The starting design is a 64-residue minibinder that rests mainly its first two helices against a bacterial mannose-6-phosphate isomerase type II C-terminal domain-containing protein. Nothing here is measured: every structure and every effect on binding is a model's prediction.

Target sequence: MIYNASPKVVTKPWGKELWLELNDRYCYKRIYLKAGTRTSYQYHEYKIETNYIIEGEAEVWLENENGGIEKIMMKANDIFNVRPPQKHRVIAKTDVILQEVSTPEVDDVIRIEDDSARGSGKIESEHKRILSGDVLPKKKSNKV

Starting binder sequence: QPEIEPGSPEALRRFFRLAHEFAAEHDDPDERRAFLAESLDYARETHGLDDLTFEEFEAIVAAQ

Predicted complex (target, then binder):
Amino acid sequence: MIYNASPKVVTKPWGKELWLELNDRYCYKRIYLKAGTRTSYQYHEYKIETNYIIEGEAEVWLENENGGIEKIMMKANDIFNVRPPQKHRVIAKTDVILQEVSTPEVDDVIRIEDDSARGSGKIESEHKRILSGDVLPKKKSNKV
Amino acid sequence: QPEIEPGSPEALRRFFRLAHEFAAEHDDPDERRAFLAESLDYARETHGLDDLTFEEFEAIVAAQ
């Protein structure tokens, strides 16, 4: 019996997850997304989940029955369910807190490649500036 | 508040700053490397940074 357990903290490129419980029947997470970040566009083969928005505003992408994408603005107290193989994504418009209850398949994620950044000529120019100016030269000059 | 376009200079600055802060929370070098690998995958998909090696990415994150 566990009482007042400390959660496992898992950092992600977009924020972090507190794993409140993981057992052979379910996983329960509190998830923090930083404003302006997003999860991968993805689906699951087995994992079923319910997400409850605690705080903030998110644009949630959910595949509809026709294979199209519904882009839905959600806020505190809104709920969305995901069932395999539904493609989905969460885009944080503000800092977002949500809680997710799911089946226990925590590694069951299949990402759909999304080249929205790659499809812009603006992005190619920004790659060159970043590599040549604002980000790379500091480290190259460090001469390990 | 204004939306920041993926791959834009502002989006990349915020991304690398956040990656730096989160990487610093990992005391275990193997966990830190796994986080950085996941962050590079994110950067490639979301911000279009396909031309970076892992070592180049790690250096940029560290320089923030």

On the binder's second helix, F35, E38, S39 and Y42 cover the target stretch from T11 to W14. Y42 also hydrogen-bonds to the backbone of target R38, a residue that T46 leans on. On the first helix, L18 meets target K34, F22 meets target G15, and H26 hydrogen-bonds to target T11. Binder E3, E38, E45 and D50 form salt bridges with target K93, K12, R111 and R118, respectively. Throughout, residues belong to the binder unless marked as the target's.

## Variant 1: L18F

Problem: L18, in the first helix, lies against target K34. How would you characterise the predicted impact of L18F on the bound state?

Solution: The bound state is predicted to be greatly stabilised, and L18F is carried forward. F18 still meets target K34, and its broad ring may cover the lysine's hydrocarbon stem better. The binder also shifts: Q1 gains contact with target T94 and a hydrogen bond to the backbone of target D95, while E3 loses its salt bridge and approaches target E57.

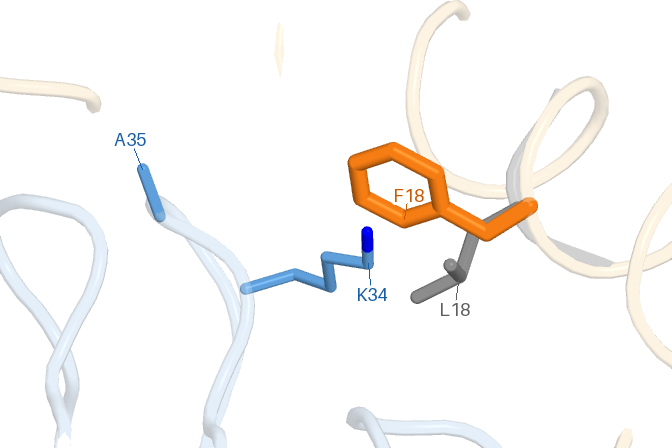
L18F beside target K34 and A35, with the old binder laid onto the new pose; the old side chain is gray, the new one orange and target residues blue. Dashes in these pictures mark polar contacts in a single prediction; the text follows the consensus of the predictions, so the two can differ.

## Variant 2: F15Y and E38D

Problem: F15, in the first helix, grazes target P13, while E38, in the second, rests against it. Where does the F15Y, E38D variant stand relative to the best design so far?

Solution: Far behind in predicted binding. Y15 presses closer to target P13, but D38 hardly reaches it and S39 lets go. Y42 stops packing against target R38, and E45 loses a salt bridge to target R89. The shorter aspartate may seat the helix poorly, though either mutation could be responsible.

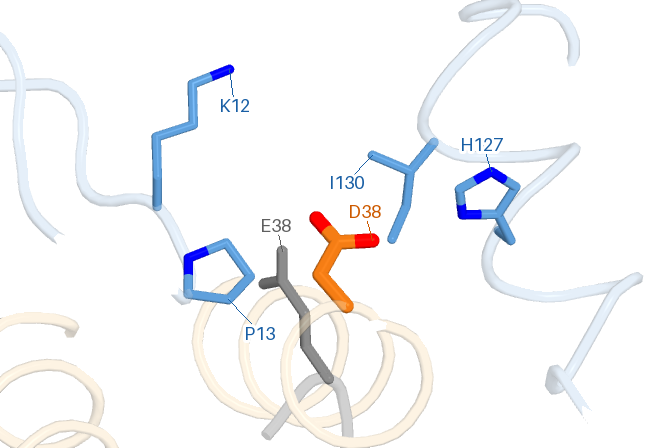
E38D with target K12, P13, H127 and I130.

## Variant 3: E3P

Problem: E3, in the opening loop, lies against target K93 and near the like charge of target E57. With E3P, is predicted binding increased, decreased or unchanged?

Solution: Predicted binding is sharply decreased. P3 only brushes target K93, which E5 now meets, and the shifted pose costs Y42 its packing against target R38. Any relief from charge repulsion seems outweighed, perhaps because proline restricts the loop's shape.

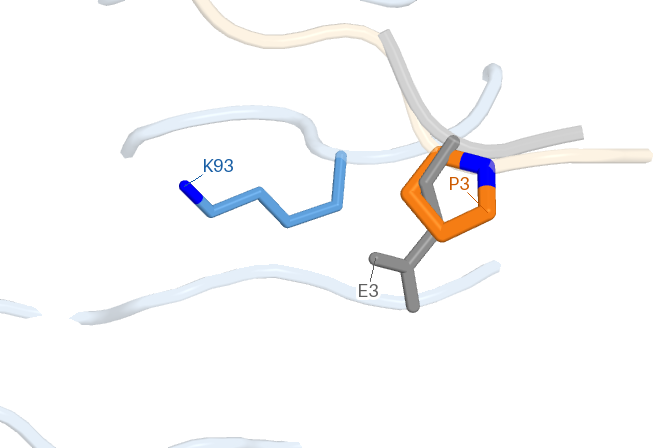
E3P beside target K93, with the old binder laid onto the new pose.

## Variant 4: E3P and F18W

Problem: E3 contacts target K93, and F18 contacts target K34. Do E3P and F18W together make a better or a worse binder?

Solution: A much worse binder, by prediction, with no reliable bound arrangement. Tryptophan may be too bulky here, but E3P is already unfavorable alone, so the effect of F18W remains unclear.

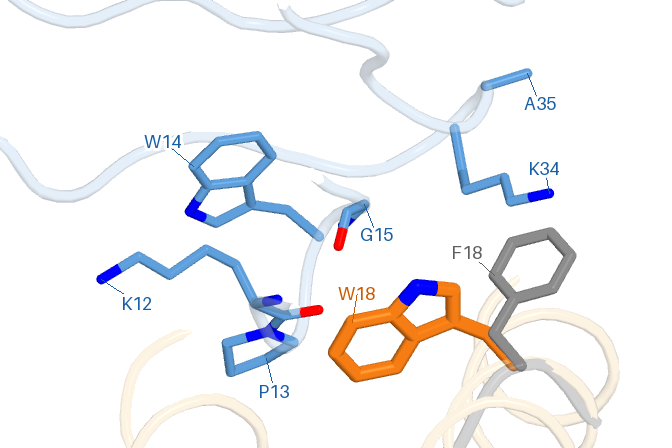
F18W near target K12 to G15, K34 and A35, with the variant laid onto the earlier pose.

## Variant 5: F35A

Problem: F35, in the second helix, covers target T11 and K12. Does F35A compromise binding relative to the best design so far?

Solution: Yes, predicted binding suffers badly. A35 makes no lasting contact, and the binder shifts. F22 moves from target G15 to target K12 and P13, A11 leaves target G36, and H26 loses its hydrogen bond. A methyl group probably cannot fill the space the ring leaves.

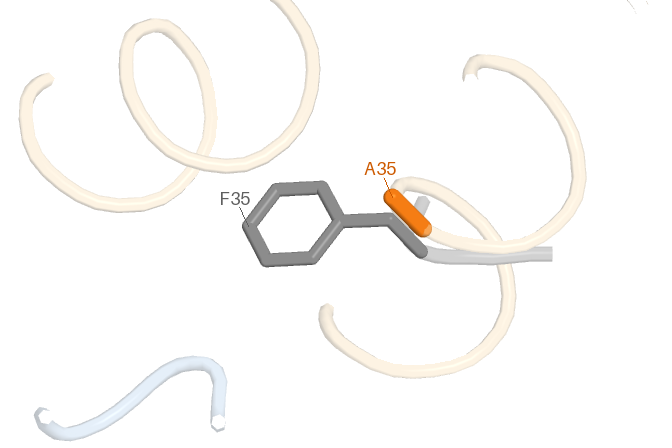
F35A, with the old binder laid onto the new pose and no target residue near enough to draw.

## Variant 6: E31W

Problem: E31, in the second helix, has no steady partner on the target. How does E31W affect the bound state?

Solution: The modelled bound state is strongly destabilised. W31 reaches target T11, but H26 loses its hydrogen bond to that threonine and Y42 its packing against target R38. The large indole may crowd an occupied patch, so an added contact need not be a gain.

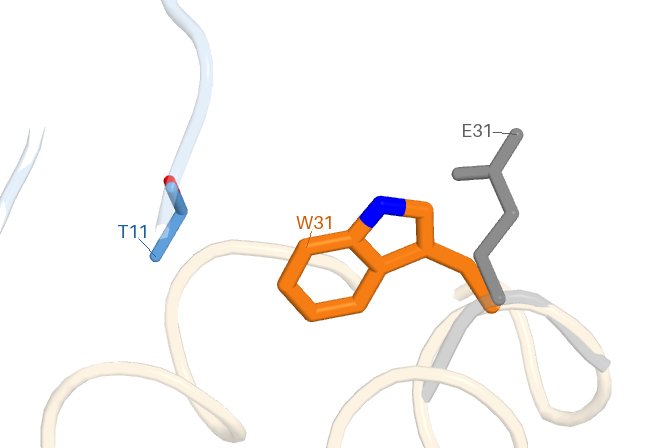
E31W beside target T11, with the old binder laid onto the new pose.

## Variant 7: F35L

Problem: F35L replaces the ring over target T11 and K12 with a branched aliphatic side chain. Where does this variant stand against the best design so far?

Solution: Far behind in computed binding. Like alanine, leucine holds no steady contact. As the pose shifts, Q1 gains contacts with target D95, but F22, H26 and Y42 lose theirs with target G15, T11 and T37, respectively. Both replacements suggest that this site needs phenylalanine's reach or flat shape as well as hydrophobicity.

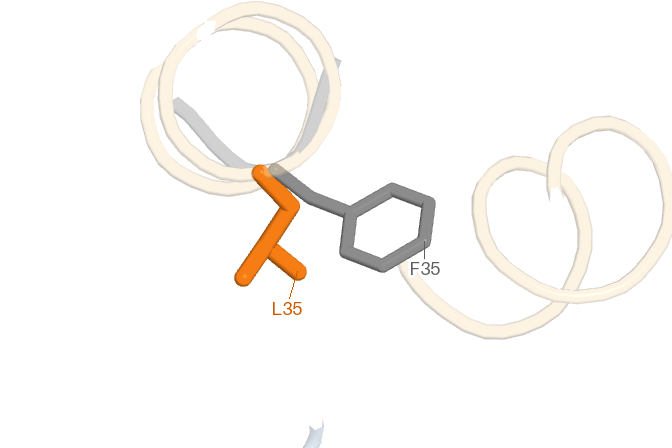
F35L, with the old binder laid onto the new pose and no target residue within drawing range.

## Variant 8: E31Q and E45P

Problem: In the second helix, E31 makes no steady contact, while E45 forms a salt bridge with target R89 and a backbone hydrogen bond to target R38. Do E31Q and E45P leave binding increased, decreased or unchanged?

Solution: Greatly decreased, the model predicts. P45 keeps the backbone bond and touches target D115, but the salt bridge goes, as does Y42's packing against target T37 and R38. Proline removes a charge and may distort the helix, although a contribution from E31Q cannot be excluded.

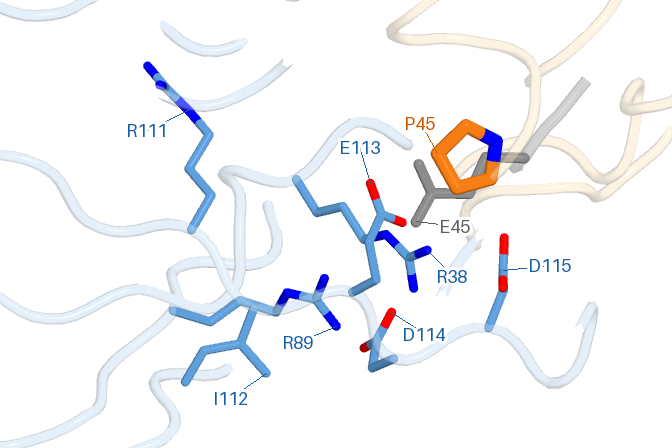
E45P with target R38, R89 and R111 to D115.

## Variant 9: E25D and I60V

Problem: E25, in the first helix, just brushes target T11, and I60, in the third, has no steady target contact. Do E25D and I60V make a better or a worse binder?

Solution: A better binder, by prediction, and both mutations are carried forward alongside L18F. Neither shortened side chain holds the target, but the pose shifts. F18 gains target T11 and the R44 backbone hydrogen-bonds to target R118, while F22 leaves target G15 and H26 loses its bond to target T11. The benefit appears indirect and cannot be assigned to either mutation alone.

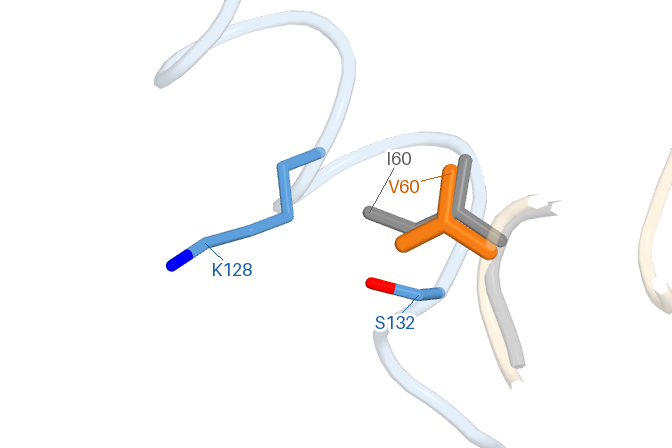
I60V with target K128 and S132, with the old binder laid onto the new pose.

## Variant 10: Q1I

Problem: Q1, at the tip of the opening loop, lies against target T94 and D95 and hydrogen-bonds to the latter's backbone. What is the impact of Q1I on the bound state?

Solution: The bound state is predicted to be destabilised. In a shifted pose, I1 keeps only target T94. Isoleucine's side chain cannot form hydrogen bonds, so glutamine's amide probably suits this polar edge better.

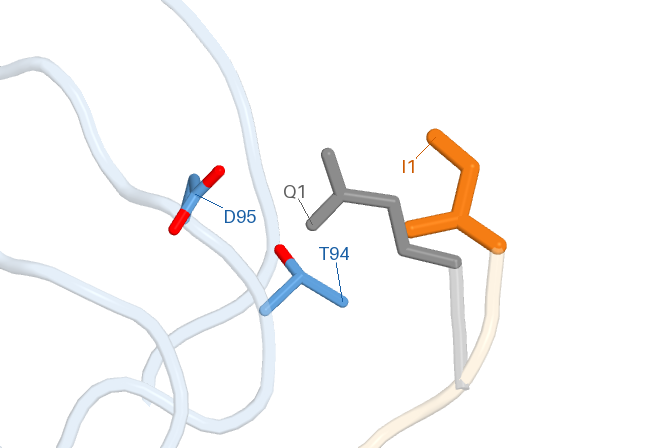
Q1I beside target T94 and D95.

## Variant 11: F16Y and R44H

Problem: F16, in the first helix, has no steady target partner, while R44, in the second, bonds through its backbone to target R118. Where do F16Y and R44H place the variant relative to the best design so far?

Solution: Behind it in predicted binding. Y16 hydrogen-bonds to target H127 and meets target I130, but the pose shifts and H44 only skims target R118. The lost backbone bond may outweigh the new contacts, though the two effects cannot be separated.

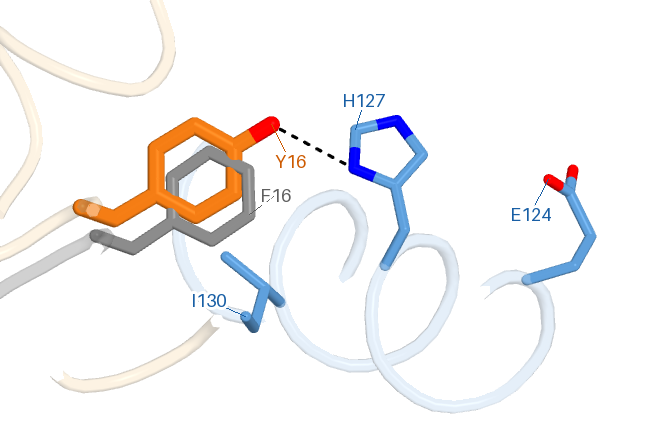
F16Y with target E124, H127 and I130.

## Variant 12: Y42L and E56Q

Problem: Y42, in the second helix, nestles against target P13, W14 and R38 and hydrogen-bonds to that arginine's backbone. E56, in the third, makes no steady contact. How would you classify binding after Y42L and E56Q: increased, decreased or unchanged?

Solution: Predicted binding is greatly decreased, and the model cannot place the binder with confidence. Leucine lacks both the ring and the hydroxyl of tyrosine, making Y42L the likelier cause, though it is not tested alone.

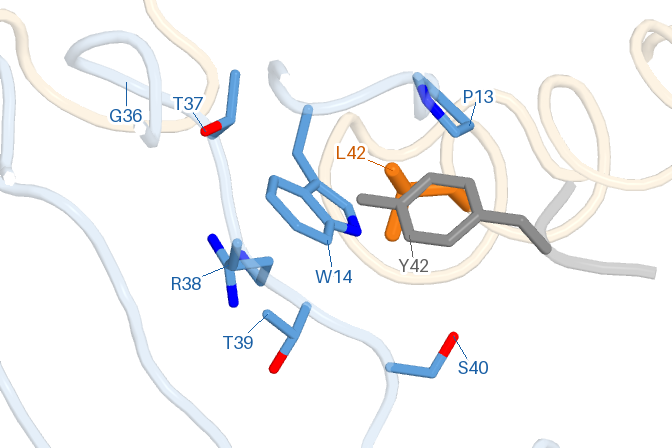
Y42L among target P13, W14 and G36 to S40.

## Variant 13: G7L

Problem: G7, in the opening loop, lightly touches target A117 and G119. Does G7L turn this into a better or a worse binder?

Solution: A far worse binder is predicted, with no dependable pose. Glycine fits tight spaces and allows unusual backbone angles, so leucine may either collide with the target or reshape the loop.

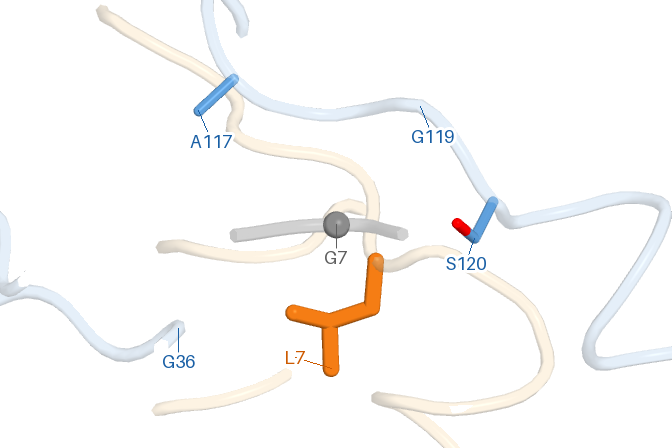
G7L near target G36, A117, G119 and S120, with the variant laid onto the earlier pose.

## Variant 14: P6E and T46W

Problem: P6, in the opening loop, sits on target G36 and I91. T46, in the second helix, touches and hydrogen-bonds to target R38. Do P6E and T46W compromise binding?

Solution: Yes, severely, according to the prediction. E6 keeps target G36 and forms a salt bridge with target R38, but gives up target I91. W46 merely grazes target G36, and R44 loses its bond to target R118 as the binder shifts. The new charge pair apparently cannot replace the fit of two compact residues, though each mutation's share is unknown.

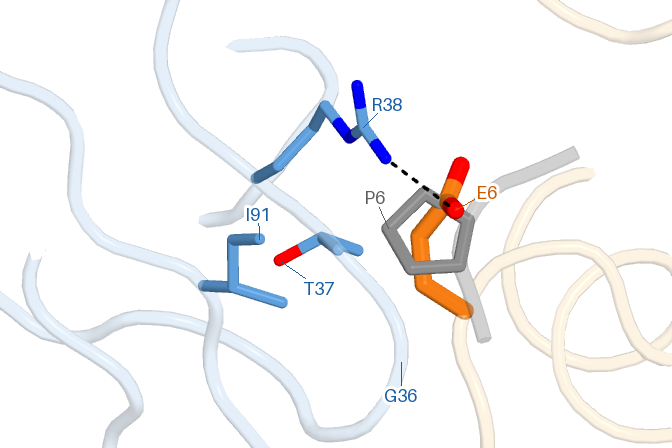
P6E with target G36, T37, R38 and I91.

## Variant 15: P9S

Problem: P9, at the start of the first helix, has no lasting contact with the target. How would you characterise the bound state after P9S?

Solution: It is predicted to be strongly destabilised, and no convincing pose emerges. Contacts do not explain this. Proline's rigidity may help start the helix and orient the preceding loop.

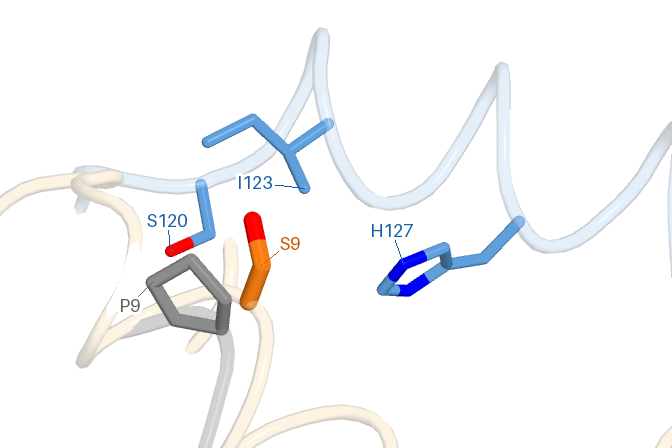
P9S near target S120, I123 and H127, with the variant laid onto the earlier pose.

## Variant 16: Y42V and L49R

Problem: Y42 spans target P13, W14 and R38, while L49, in the loop after the second helix, skims target G121. Where does the Y42V, L49R variant stand against the best design so far?

Solution: Far behind in modelled binding, with its placement uncertain. Valine is short and has no hydroxyl, so it probably cannot bridge these target residues. The added charge of R49 may also matter.

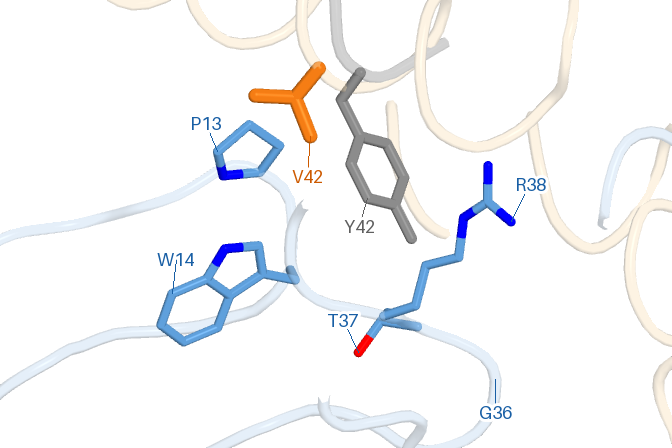
Y42V near target P13, W14 and G36 to R38, with the variant laid onto the earlier pose.

## Variant 17: Y42D and E45A

Problem: Y42 contacts target P13, W14 and R38. E45 pairs with target R89 and bonds through its backbone to target R38 and R118. With Y42D and E45A, is binding increased, decreased or unchanged?

Solution: Computed binding is greatly decreased, again without a trustworthy pose. Aspartate offers little surface for packing, and alanine cannot form a salt bridge. Either loss could account for the result.

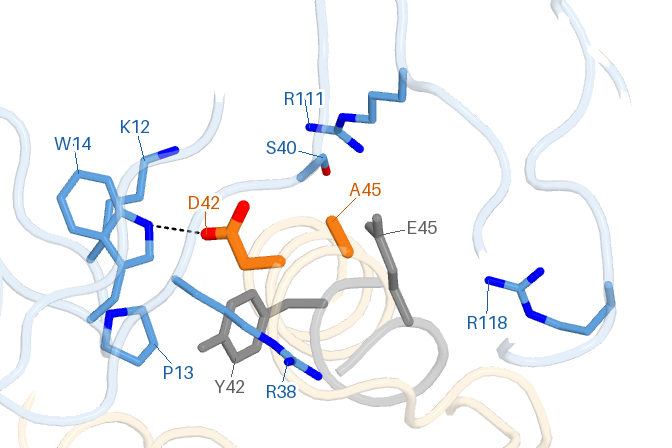
Y42D and E45A with target K12, P13, W14, R38, S40, R111 and R118.

## What this target wants from a binder

The best design overall carries L18F, E25D and I60V. It is predicted to bind far better than the starting design, with a confidently modelled interface.

Final binder sequence: QPEIEPGSPEALRRFFRFAHEFAADHDDPDERRAFLAESLDYARETHGLDDLTFEEFEAVVAAQ

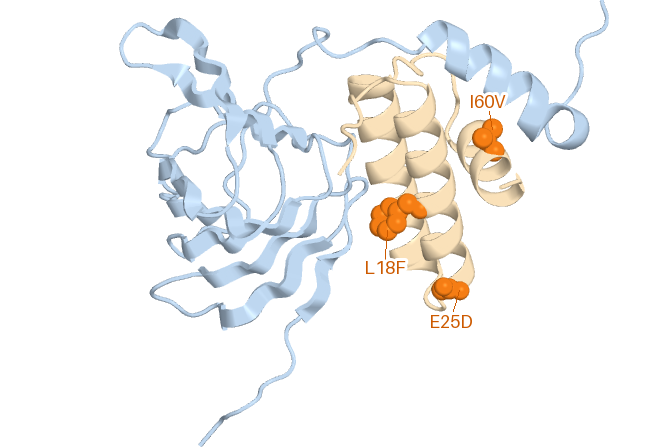
The whole final complex, with the target pale blue, the binder pale orange and the side chains changed by L18F, E25D and I60V as orange spheres.

The predictions favor aromatic side chains around the target stretch from T11 to G15. Phenylalanine at binder position 18 gives the clearest gain and ends up touching target T11, P13, G15 and K34. Position 35 favors phenylalanine over alanine or leucine. Y42 links target P13 and W14 to target R38, and every variant replacing it loses a reliable pose, although each carries a second mutation.

Around the target's arginines, the predictions favor acidic side chains and hydrogen-bond partners: E45 for target R89, T46 for target R38 and D50 for target R118. These roles rest on modelled contacts and, for E45 and T46, paired mutations. The binder's opening segment is favored as it stands, with polar Q1 and E3, compact P6 and G7, and rigid P9. The shorter D25 and V60 help as a pair, apparently by letting the binder settle differently.

The predictions disfavor shrinking the interface aromatics, adding bulk at positions 7 or 31, and putting proline at position 3. Several variants gain a contact yet fall behind in predicted binding, so weigh each new contact against those lost across the rest of the interface.